Shaping an antibody Fv against a Prochlorococcus glutaredoxin family protein

The starting design is an antibody Fv that sits against a glutaredoxin family protein from an unclassified Prochlorococcus, using loops from both its heavy and light chains. All structures and outcomes here are computed, and none has been checked in the laboratory.

Target sequence, possibly one domain of the protein: MAAFSLVLYTRKGCCLCEGLEKKLRELKLNKVTPQLSLRVVDIDHQLTPADVRERYNLEVPVMCIGPSDSLHKLIPLPRVSPRLNGEGLLKWLQKTCLNALESF

Starting design: VH: EVQLVESGGGLVQPGGSLRLSCAASGFTLNEYSMHWVRQAPGKGLEWVASITVYLDSTSYADSVKGRFTISADTSKNTAYLQMNSLRAEDTAVYYCAREDDSVDTPHDGFDYWGQGTLVTVSS VL: DIQMTQSPSSLSASVGDRVTITCRASQSSTKLFAWYQQKPGKAPKLLIYSATTLQSGVPSRFSGSRSGTDFTLTISSLQPEDFATYYCQQFNIRTGLWTFGQGTKVEIK

Modelled complex:
Amino acid sequence: MAAFSLVLYTRKGCCLCEGLEKKLRELKLNKVTPQLSLRVVDIDHQLTPADVRERYNLEVPVMCIGPSDSLHKLIPLPRVSPRLNGEGLLKWLQKTCLNALESF
Amino acid sequence: EVQLVESGGGLVQPGGSLRLSCAASGFTLNEYSMHWVRQAPGKGLEWVASITVYLDSTSYADSVKGRFTISADTSKNTAYLQMNSLRAEDTAVYYCAREDDSVDTPHDGFDYWGQGTLVTVSS
Amino acid sequence: DIQMTQSPSSLSASVGDRVTITCRASQSSTKLFAWYQQKPGKAPKLLIYSATTLQSGVPSRFSGSRSGTDFTLTISSLQPEDFATYYCQQFNIRTGLWTFGQGTKVEIK
Repeated sequence: MAAFSLVLYTRKGCCLCEGLEKKLRELKLNKVTPQLSLRVVDIDHQLTPADVRERYNLEVPVMCIGPSDSLHKLIPLPRVSPRLNGEGLLKWLQKTCLNALESF
Repeated sequence: EVQLVESGGGLVQPGGSLRLSCAASGFTLNEYSMHWVRQAPGKGLEWVASITVYLDSTSYADSVKGRFTISADTSKNTAYLQMNSLRAEDTAVYYCAREDDSVDTPHDGFDYWGQGTLVTVSS
Repeated sequence: DIQMTQSPSSLSASVGDRVTITCRASQSSTKLFAWYQQKPGKAPKLLIYSATTLQSGVPSRFSGSRSGTDFTLTISSLQPEDFATYYCQQFNIRTGLWTFGQGTKVEIK
């Protein structure tokens, strides 16, 4: 059971978003510390708040982290290099997520 | 302008069920996190449940987990608390409250509250 | 989960006094911390959020501060309308749970 969720804000037709989502789904996110689960949010969905859509309109993909049982408190993560994949991306995520939680 | 109005409270026997409603006006429900907070007579505040609609995220206090369900109907701009298997210790005034959870700056206060609805669980 | 120890449980003070209420969190050092005022028969009213930020419409005599796991609400010059019960609240970013302190009743002499 993952303690935290990695929230990925996306938009249909965004090639960088699709690439990052694919990489994330191939990772063993539930086997790292902190344990992560992936949650994908389409910023154009009818229920997505207007301020979320406006903020991320030109910024997607955006990643945030929050407790899996209460996602209303999300901490934004730094932008990831599109060159990272596999183990490099996983290590980057572990360090970045722990850093975000410690600095909060 | 912002208003939250709770309804659905009343007297119920132990083991019974009750559904509370929180009608919101002056803002769109899916733009904020919504919370239920209860206060037993003469006692302090206890957080009960939360919902953030667009994230499909709900959370519950351990004391109510498995018995209570928070939900929302965005077409009616209303949040609900379904309370099942009620116990005497669930007797309280139940408030709904709003939290501004803007994406850039974490906000950690409940800025608007309803006036509450009383739930009494007794034989 | 996280325990919130609020002190004192009650106090009596005169108009014009400086009043200090403290909450200690057992393990948290986050800024996700709020203070509320509640008068009898009324819903709570948000005073301070993010440990130190004054909510809009709240008089400037109210202030919040943080030192480590100790959070303090200060009323610089108590007014008759400040008779109420005060609650602290914390969100645990690691568990997703909200916790209120047990309350402090402020009585005006």

Numbering runs sequentially along each chain. Residues marked heavy or light are the antibody's, and all others are the target's.

In CDR-H2, heavy Y54 hydrogen-bonds to Y9 and lies against V41 and L47 to P49, while heavy L55 and heavy S57 hold L71. In CDR-H3, heavy E99 forms a salt bridge with K73, and heavy V103 rests on a target helix. CDR-L3 reaches from S70, H72 and K73 to the terminal F104. Each step mutates the template, meaning the best design so far, and is compared with it.

What do heavy D56→E, heavy T105→I and light F91→Y do together? They are predicted to strengthen binding, and all three enter the template. Light Y91 keeps the old ring's packing on H72 and K73, though not on S70. Heavy 56 still only grazes R39, and heavy 105 has no lasting contact either way. Nearby, new hydrogen bonds join heavy S59 to S70 and light R94 to the F104 backbone, while light W98 loses its bond to H72. The gain cannot be assigned to one mutation.

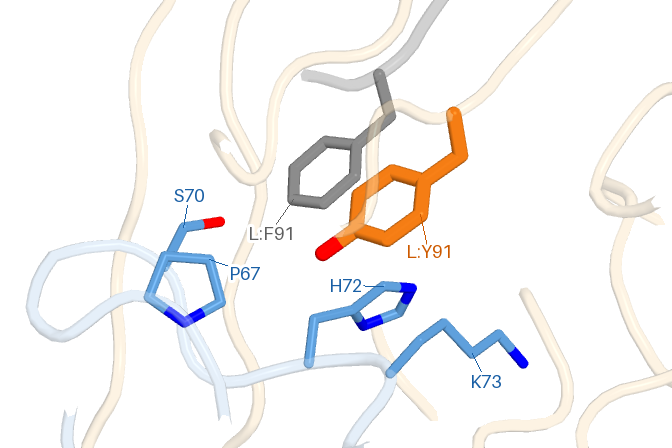
Light F91→Y beside target S70, H72 and K73, with the old side chain gray, the new one orange and the target blue. Only one of the repeated predictions is pictured each time, with dashes for its possible hydrogen bonds; the text goes by what most predictions agree on, which may be fewer bonds.

How does the template take heavy N30→I, heavy E31→R and heavy H35→Y? Binding is predicted to weaken, so they are dropped. In CDR-H1, isoleucine at heavy 30 still touches L47 but cannot make asparagine's hydrogen bond to its backbone, a plausible cost. Heavy 31 stays against P49 despite the charge reversal, and heavy 35 remains marginal to H72.

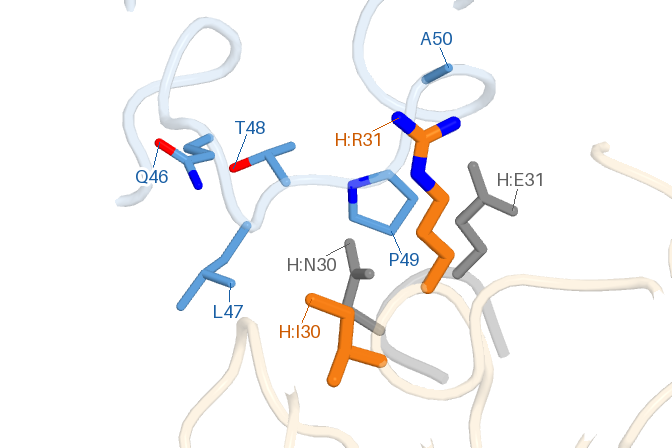
Heavy E31→R and heavy N30→I near target Q46 to A50.

What about heavy S33→T, heavy H35→T and light Y91→T? This set is predicted to weaken binding and is left behind. Threonine at light 91 reaches K73 but not H72, where the larger ring covered both. Heavy 33 trades a hydrogen bond to H72 for packing, and heavy 35 loses its faint contact. Thinner coverage of H72 may be responsible.

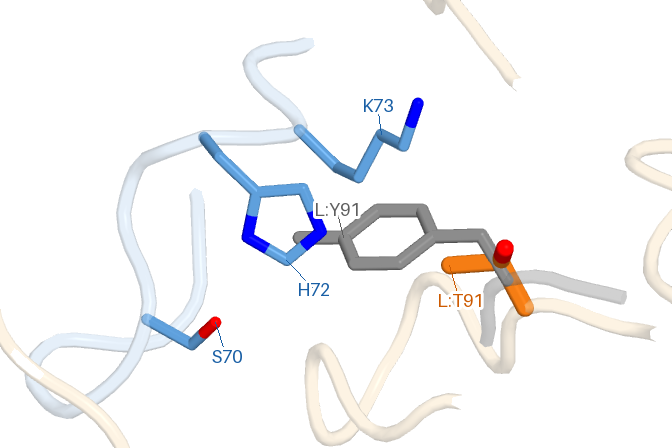
Light Y91→T with target S70, H72 and K73.

What follows from heavy E99→Q, heavy V103→N and heavy I105→L? Predicted binding weakens sharply, and the template stands. The variant cannot be placed reliably, so only the old contacts offer clues. Glutamine lacks the charge that paired heavy E99 with K73, and asparagine is a polar substitute for a valine nestled against V52, R55 and Y56. Heavy I105 had no regular partner.

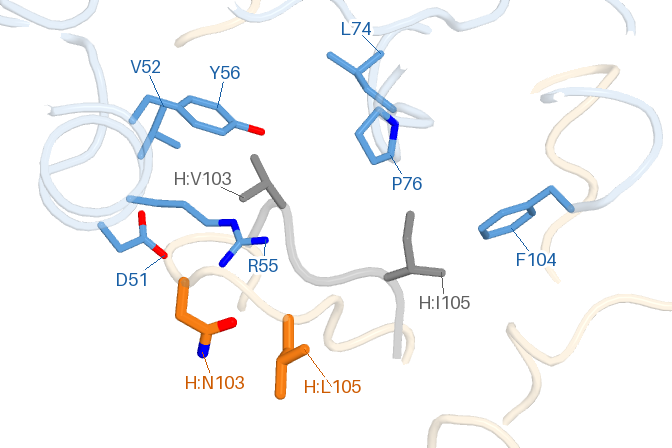
Heavy V103→N and heavy I105→L, overlaid on the template's pose near target V52, R55, Y56 and F104.

How do heavy Y54→H, heavy S59→E and light T95→S fare? They are predicted to weaken binding greatly and are discarded. No dependable binding position emerges. Histidine may be too short and polar to replace heavy Y54 against Y9, V41, T48 and P49, and glutamate puts bulk and charge where heavy S59 bonded to S70. Light T95 was only at the fringe.

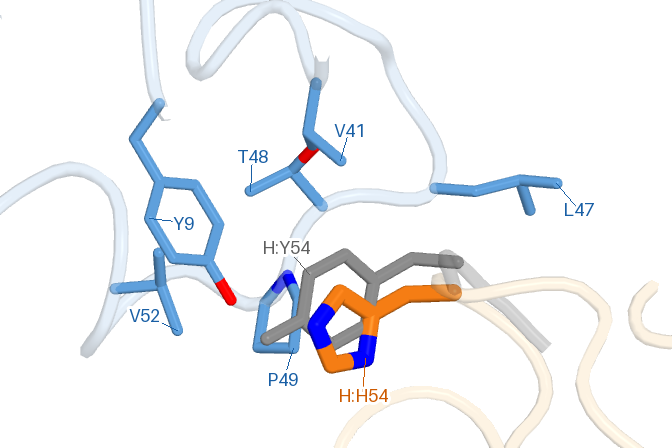
Heavy Y54→H among target Y9, V41, L47 and P49.

And heavy Y54→F with heavy E56→N and light T95→Y? Here too binding is predicted to weaken greatly, and nothing is kept. The pose is uncertain. Phenylalanine retains the ring at heavy 54 but lacks the hydroxyl for bonding to Y9. Both replacements of this tyrosine fare poorly, suggesting it matters, although the bulky new light Y95 or the lost charge near R39 could contribute.

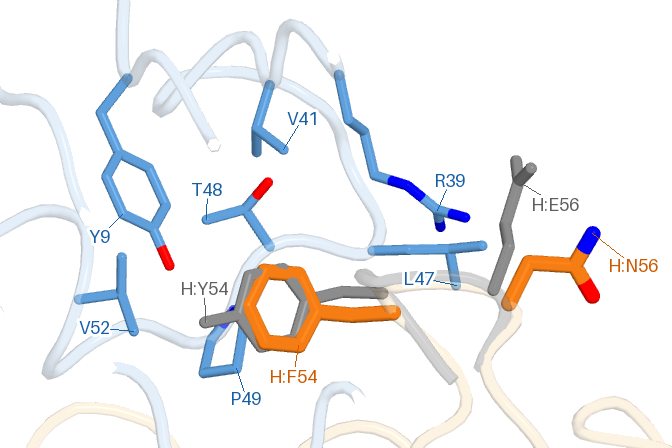
Heavy Y54→F and heavy E56→N near target Y9, R39 and V41.

What happens with heavy L55→Q, heavy S57→H and light T95→M? A large weakening of binding is predicted, leaving the template unchanged. The model settles on no trustworthy arrangement. Heavy L55 had lain against L71 and L74, which probably suit leucine better than a polar amide. Histidine may also crowd the spot where heavy S57 bonded to the L71 backbone.

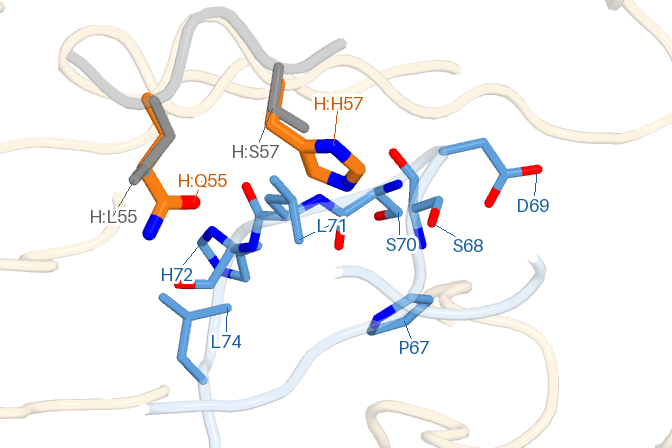
Heavy L55→Q and heavy S57→H, overlaid on the template's pose beside target S70, L71 and L74.

Where do heavy D101→N, heavy D108→S and light W98→L lead? They are predicted to strengthen binding and are carried forward. Both aspartates were at the margin of the H72 and K73 site, as are their replacements. Light 98 gives up its packing on H72, while heavy S50 gains contact with that histidine and heavy S59 switches its hydrogen bond to it from S70. Removing a bulky ring and two charges may let the loops settle differently, but the contacts do not clearly explain the gain.

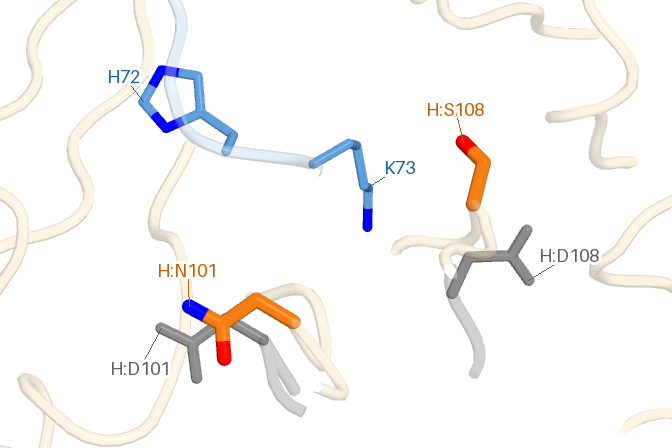
Heavy D101→N and heavy D108→S near target H72 and K73.

What comes of heavy E31→D, heavy S57→D and heavy S59→V? Binding is predicted to weaken severely, and the set is rejected. With no credible complex to inspect, suspicion falls on the serines. Valine cannot reproduce the hydrogen bond from heavy S59 to H72, and aspartate cannot ordinarily donate one to the L71 backbone. Shortening heavy E31 might also reduce contact with P49.

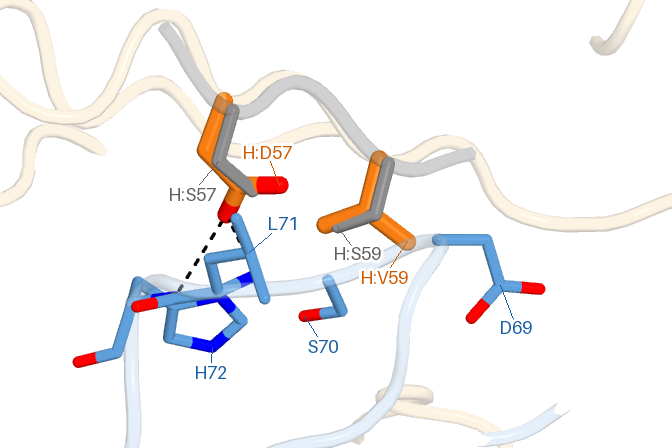
Heavy S57→D and heavy S59→V along target D69 to H72.

What is the effect of light T95→D and light G96→D? The pair is predicted to weaken binding markedly and is not adopted. Light D96 touches P67 and bonds to S70, which the glycine had bound through its backbone. Light 95 shifts from brushing P67 and D69 to brushing M1 and A2, and heavy S50, heavy T52 and heavy S59 lose their contacts with H72. Repulsion from D69, or the loss of glycine's flexibility, may disturb the fit.

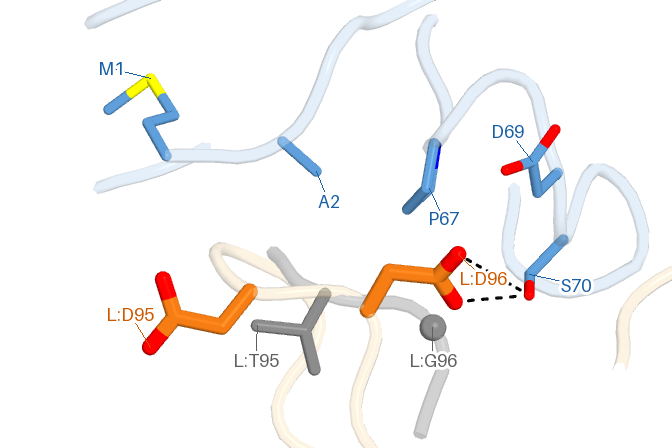
Light G96→D and light T95→D with target M1, A2, P67, D69 and S70.

How about heavy S59→L, heavy E99→K and light R94→K? Predicted binding is much weaker, so the template is retained. The variant's placement is unresolved. Lysine at heavy 99 would face K73 with a like charge, and leucine at heavy 59 removes the hydroxyl that bonded to H72. The change at light 94, which bonded to the L101 backbone, at least preserves charge.

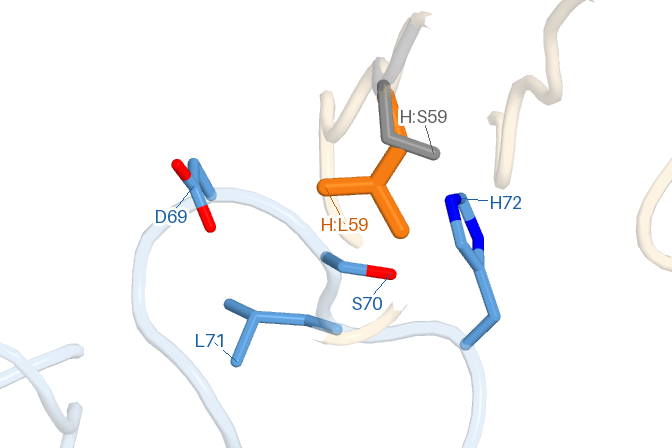
Heavy S59→L, overlaid on the template's pose by target S70 and H72.

What do heavy S33→T and heavy P106→F bring? They are predicted to strengthen binding, and both join the template. Heavy T33 packs against H72, which the serine now only skimmed. Heavy F106 meets F104 as proline did, but with an aromatic ring, and neighboring heavy I105 gains contact with I75 and F104. Fuller hydrophobic packing is a likely reason. Heavy S33→T also appeared in a weaker set, so its own contribution is unclear.

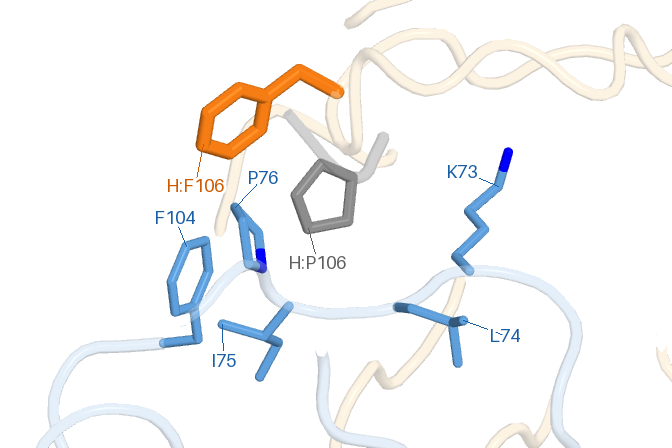
Heavy P106→F near target I75, P76 and F104.

How does the design respond to heavy L55→D, heavy E99→D and heavy S102→N? These are predicted to weaken binding drastically and are set aside. No reliable pose is found. Aspartate at heavy 55 would press a charge against L71 and L74, while at heavy 99 it may fall short of K73. Heavy S102 had scarcely reached D51.

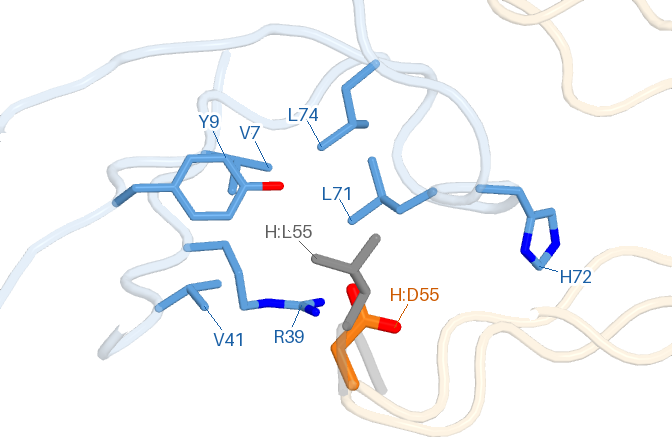
Heavy L55→D, overlaid on the template's pose among target R39, L71 and L74.

What changes with heavy S50→R and heavy S102→G? Predicted binding is about the same, and the template stays. Heavy R50 keeps contact with H72 and adds a hydrogen bond to S70, while heavy 102 remains peripheral. Heavy S59 moves its bond from H72 to S70, and heavy T33 bonds to H72, so the polar contacts seem to be reshuffled without net benefit.

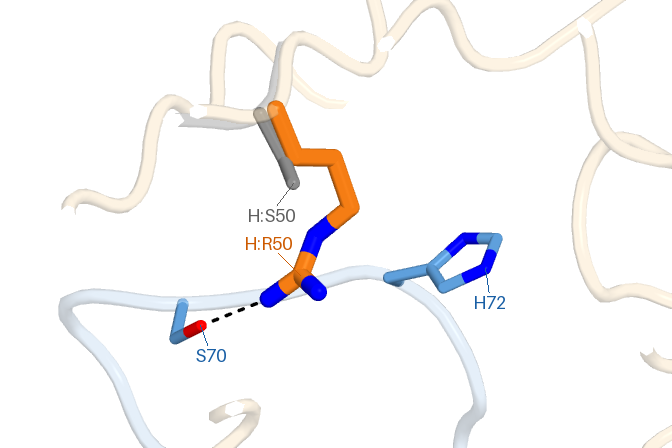
Heavy S50→R beside target S70 and H72.

What results from heavy V103→I, light T30→G and light R94→L? Binding is predicted to be essentially unchanged, and they are not kept. Heavy 103 loses most of its helix contact, and light 30 no longer brushes F104. Light L94 packs on L101 in place of arginine's bonds to the L101 and F104 backbones. The new packing may offset the losses, or those contacts may be dispensable.

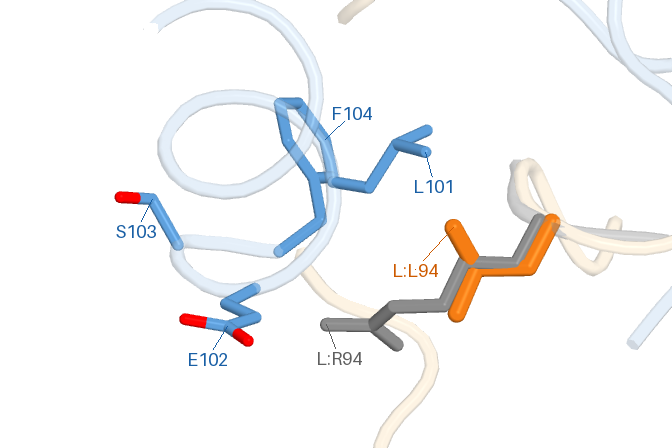
Light R94→L next to target L101 to F104.

The best design overall carries heavy S33→T, D56→E, D101→N, T105→I, P106→F and D108→S, plus light F91→Y and W98→L. It has a confidently modelled interface and is predicted to bind far more strongly than the starting design.

Its sequence is: VH: EVQLVESGGGLVQPGGSLRLSCAASGFTLNEYTMHWVRQAPGKGLEWVASITVYLESTSYADSVKGRFTISADTSKNTAYLQMNSLRAEDTAVYYCAREDNSVDIFHSGFDYWGQGTLVTVSS VL: DIQMTQSPSSLSASVGDRVTITCRASQSSTKLFAWYQQKPGKAPKLLIYSATTLQSGVPSRFSGSRSGTDFTLTISSLQPEDFATYYCQQYNIRTGLLTFGQGTKVEIK

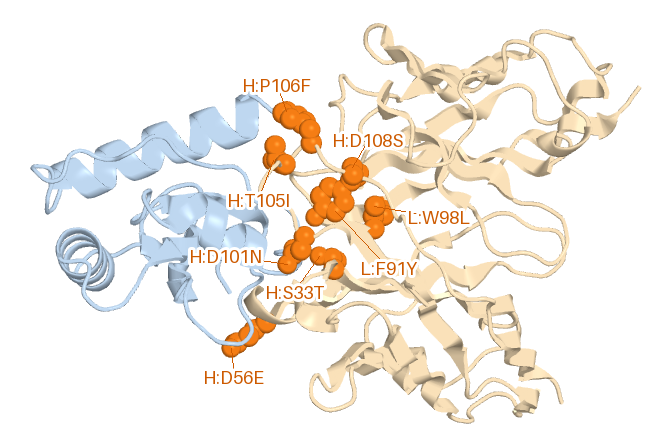
The whole final complex, with the target pale blue, the antibody pale orange and side chains that differ from the start as orange spheres.

Since mutations always came in groups, what this target wants is an inference. The predictions favor tyrosine at heavy 54 to bond with Y9, a hydrophobic heavy 55 against L71 and L74, and small hydroxyl side chains at heavy 57 and 59 along S70 to H72. They favor glutamate at heavy 99 and a ring at light 91 beside K73, and hydrophobic side chains at heavy 105 and 106 over the I75 and F104 patch. Asparagine at heavy 30 and glycine at light 96 appear worth keeping, whereas heavy 50, heavy 103 and light 94 tolerate some change.

The predictions argue against polar replacements at heavy 55, bulk or charge at heavy 57 and 59, neutralizing, shortening or reversing heavy E99, and paired acidic residues at light 95 and 96 near the target's D69.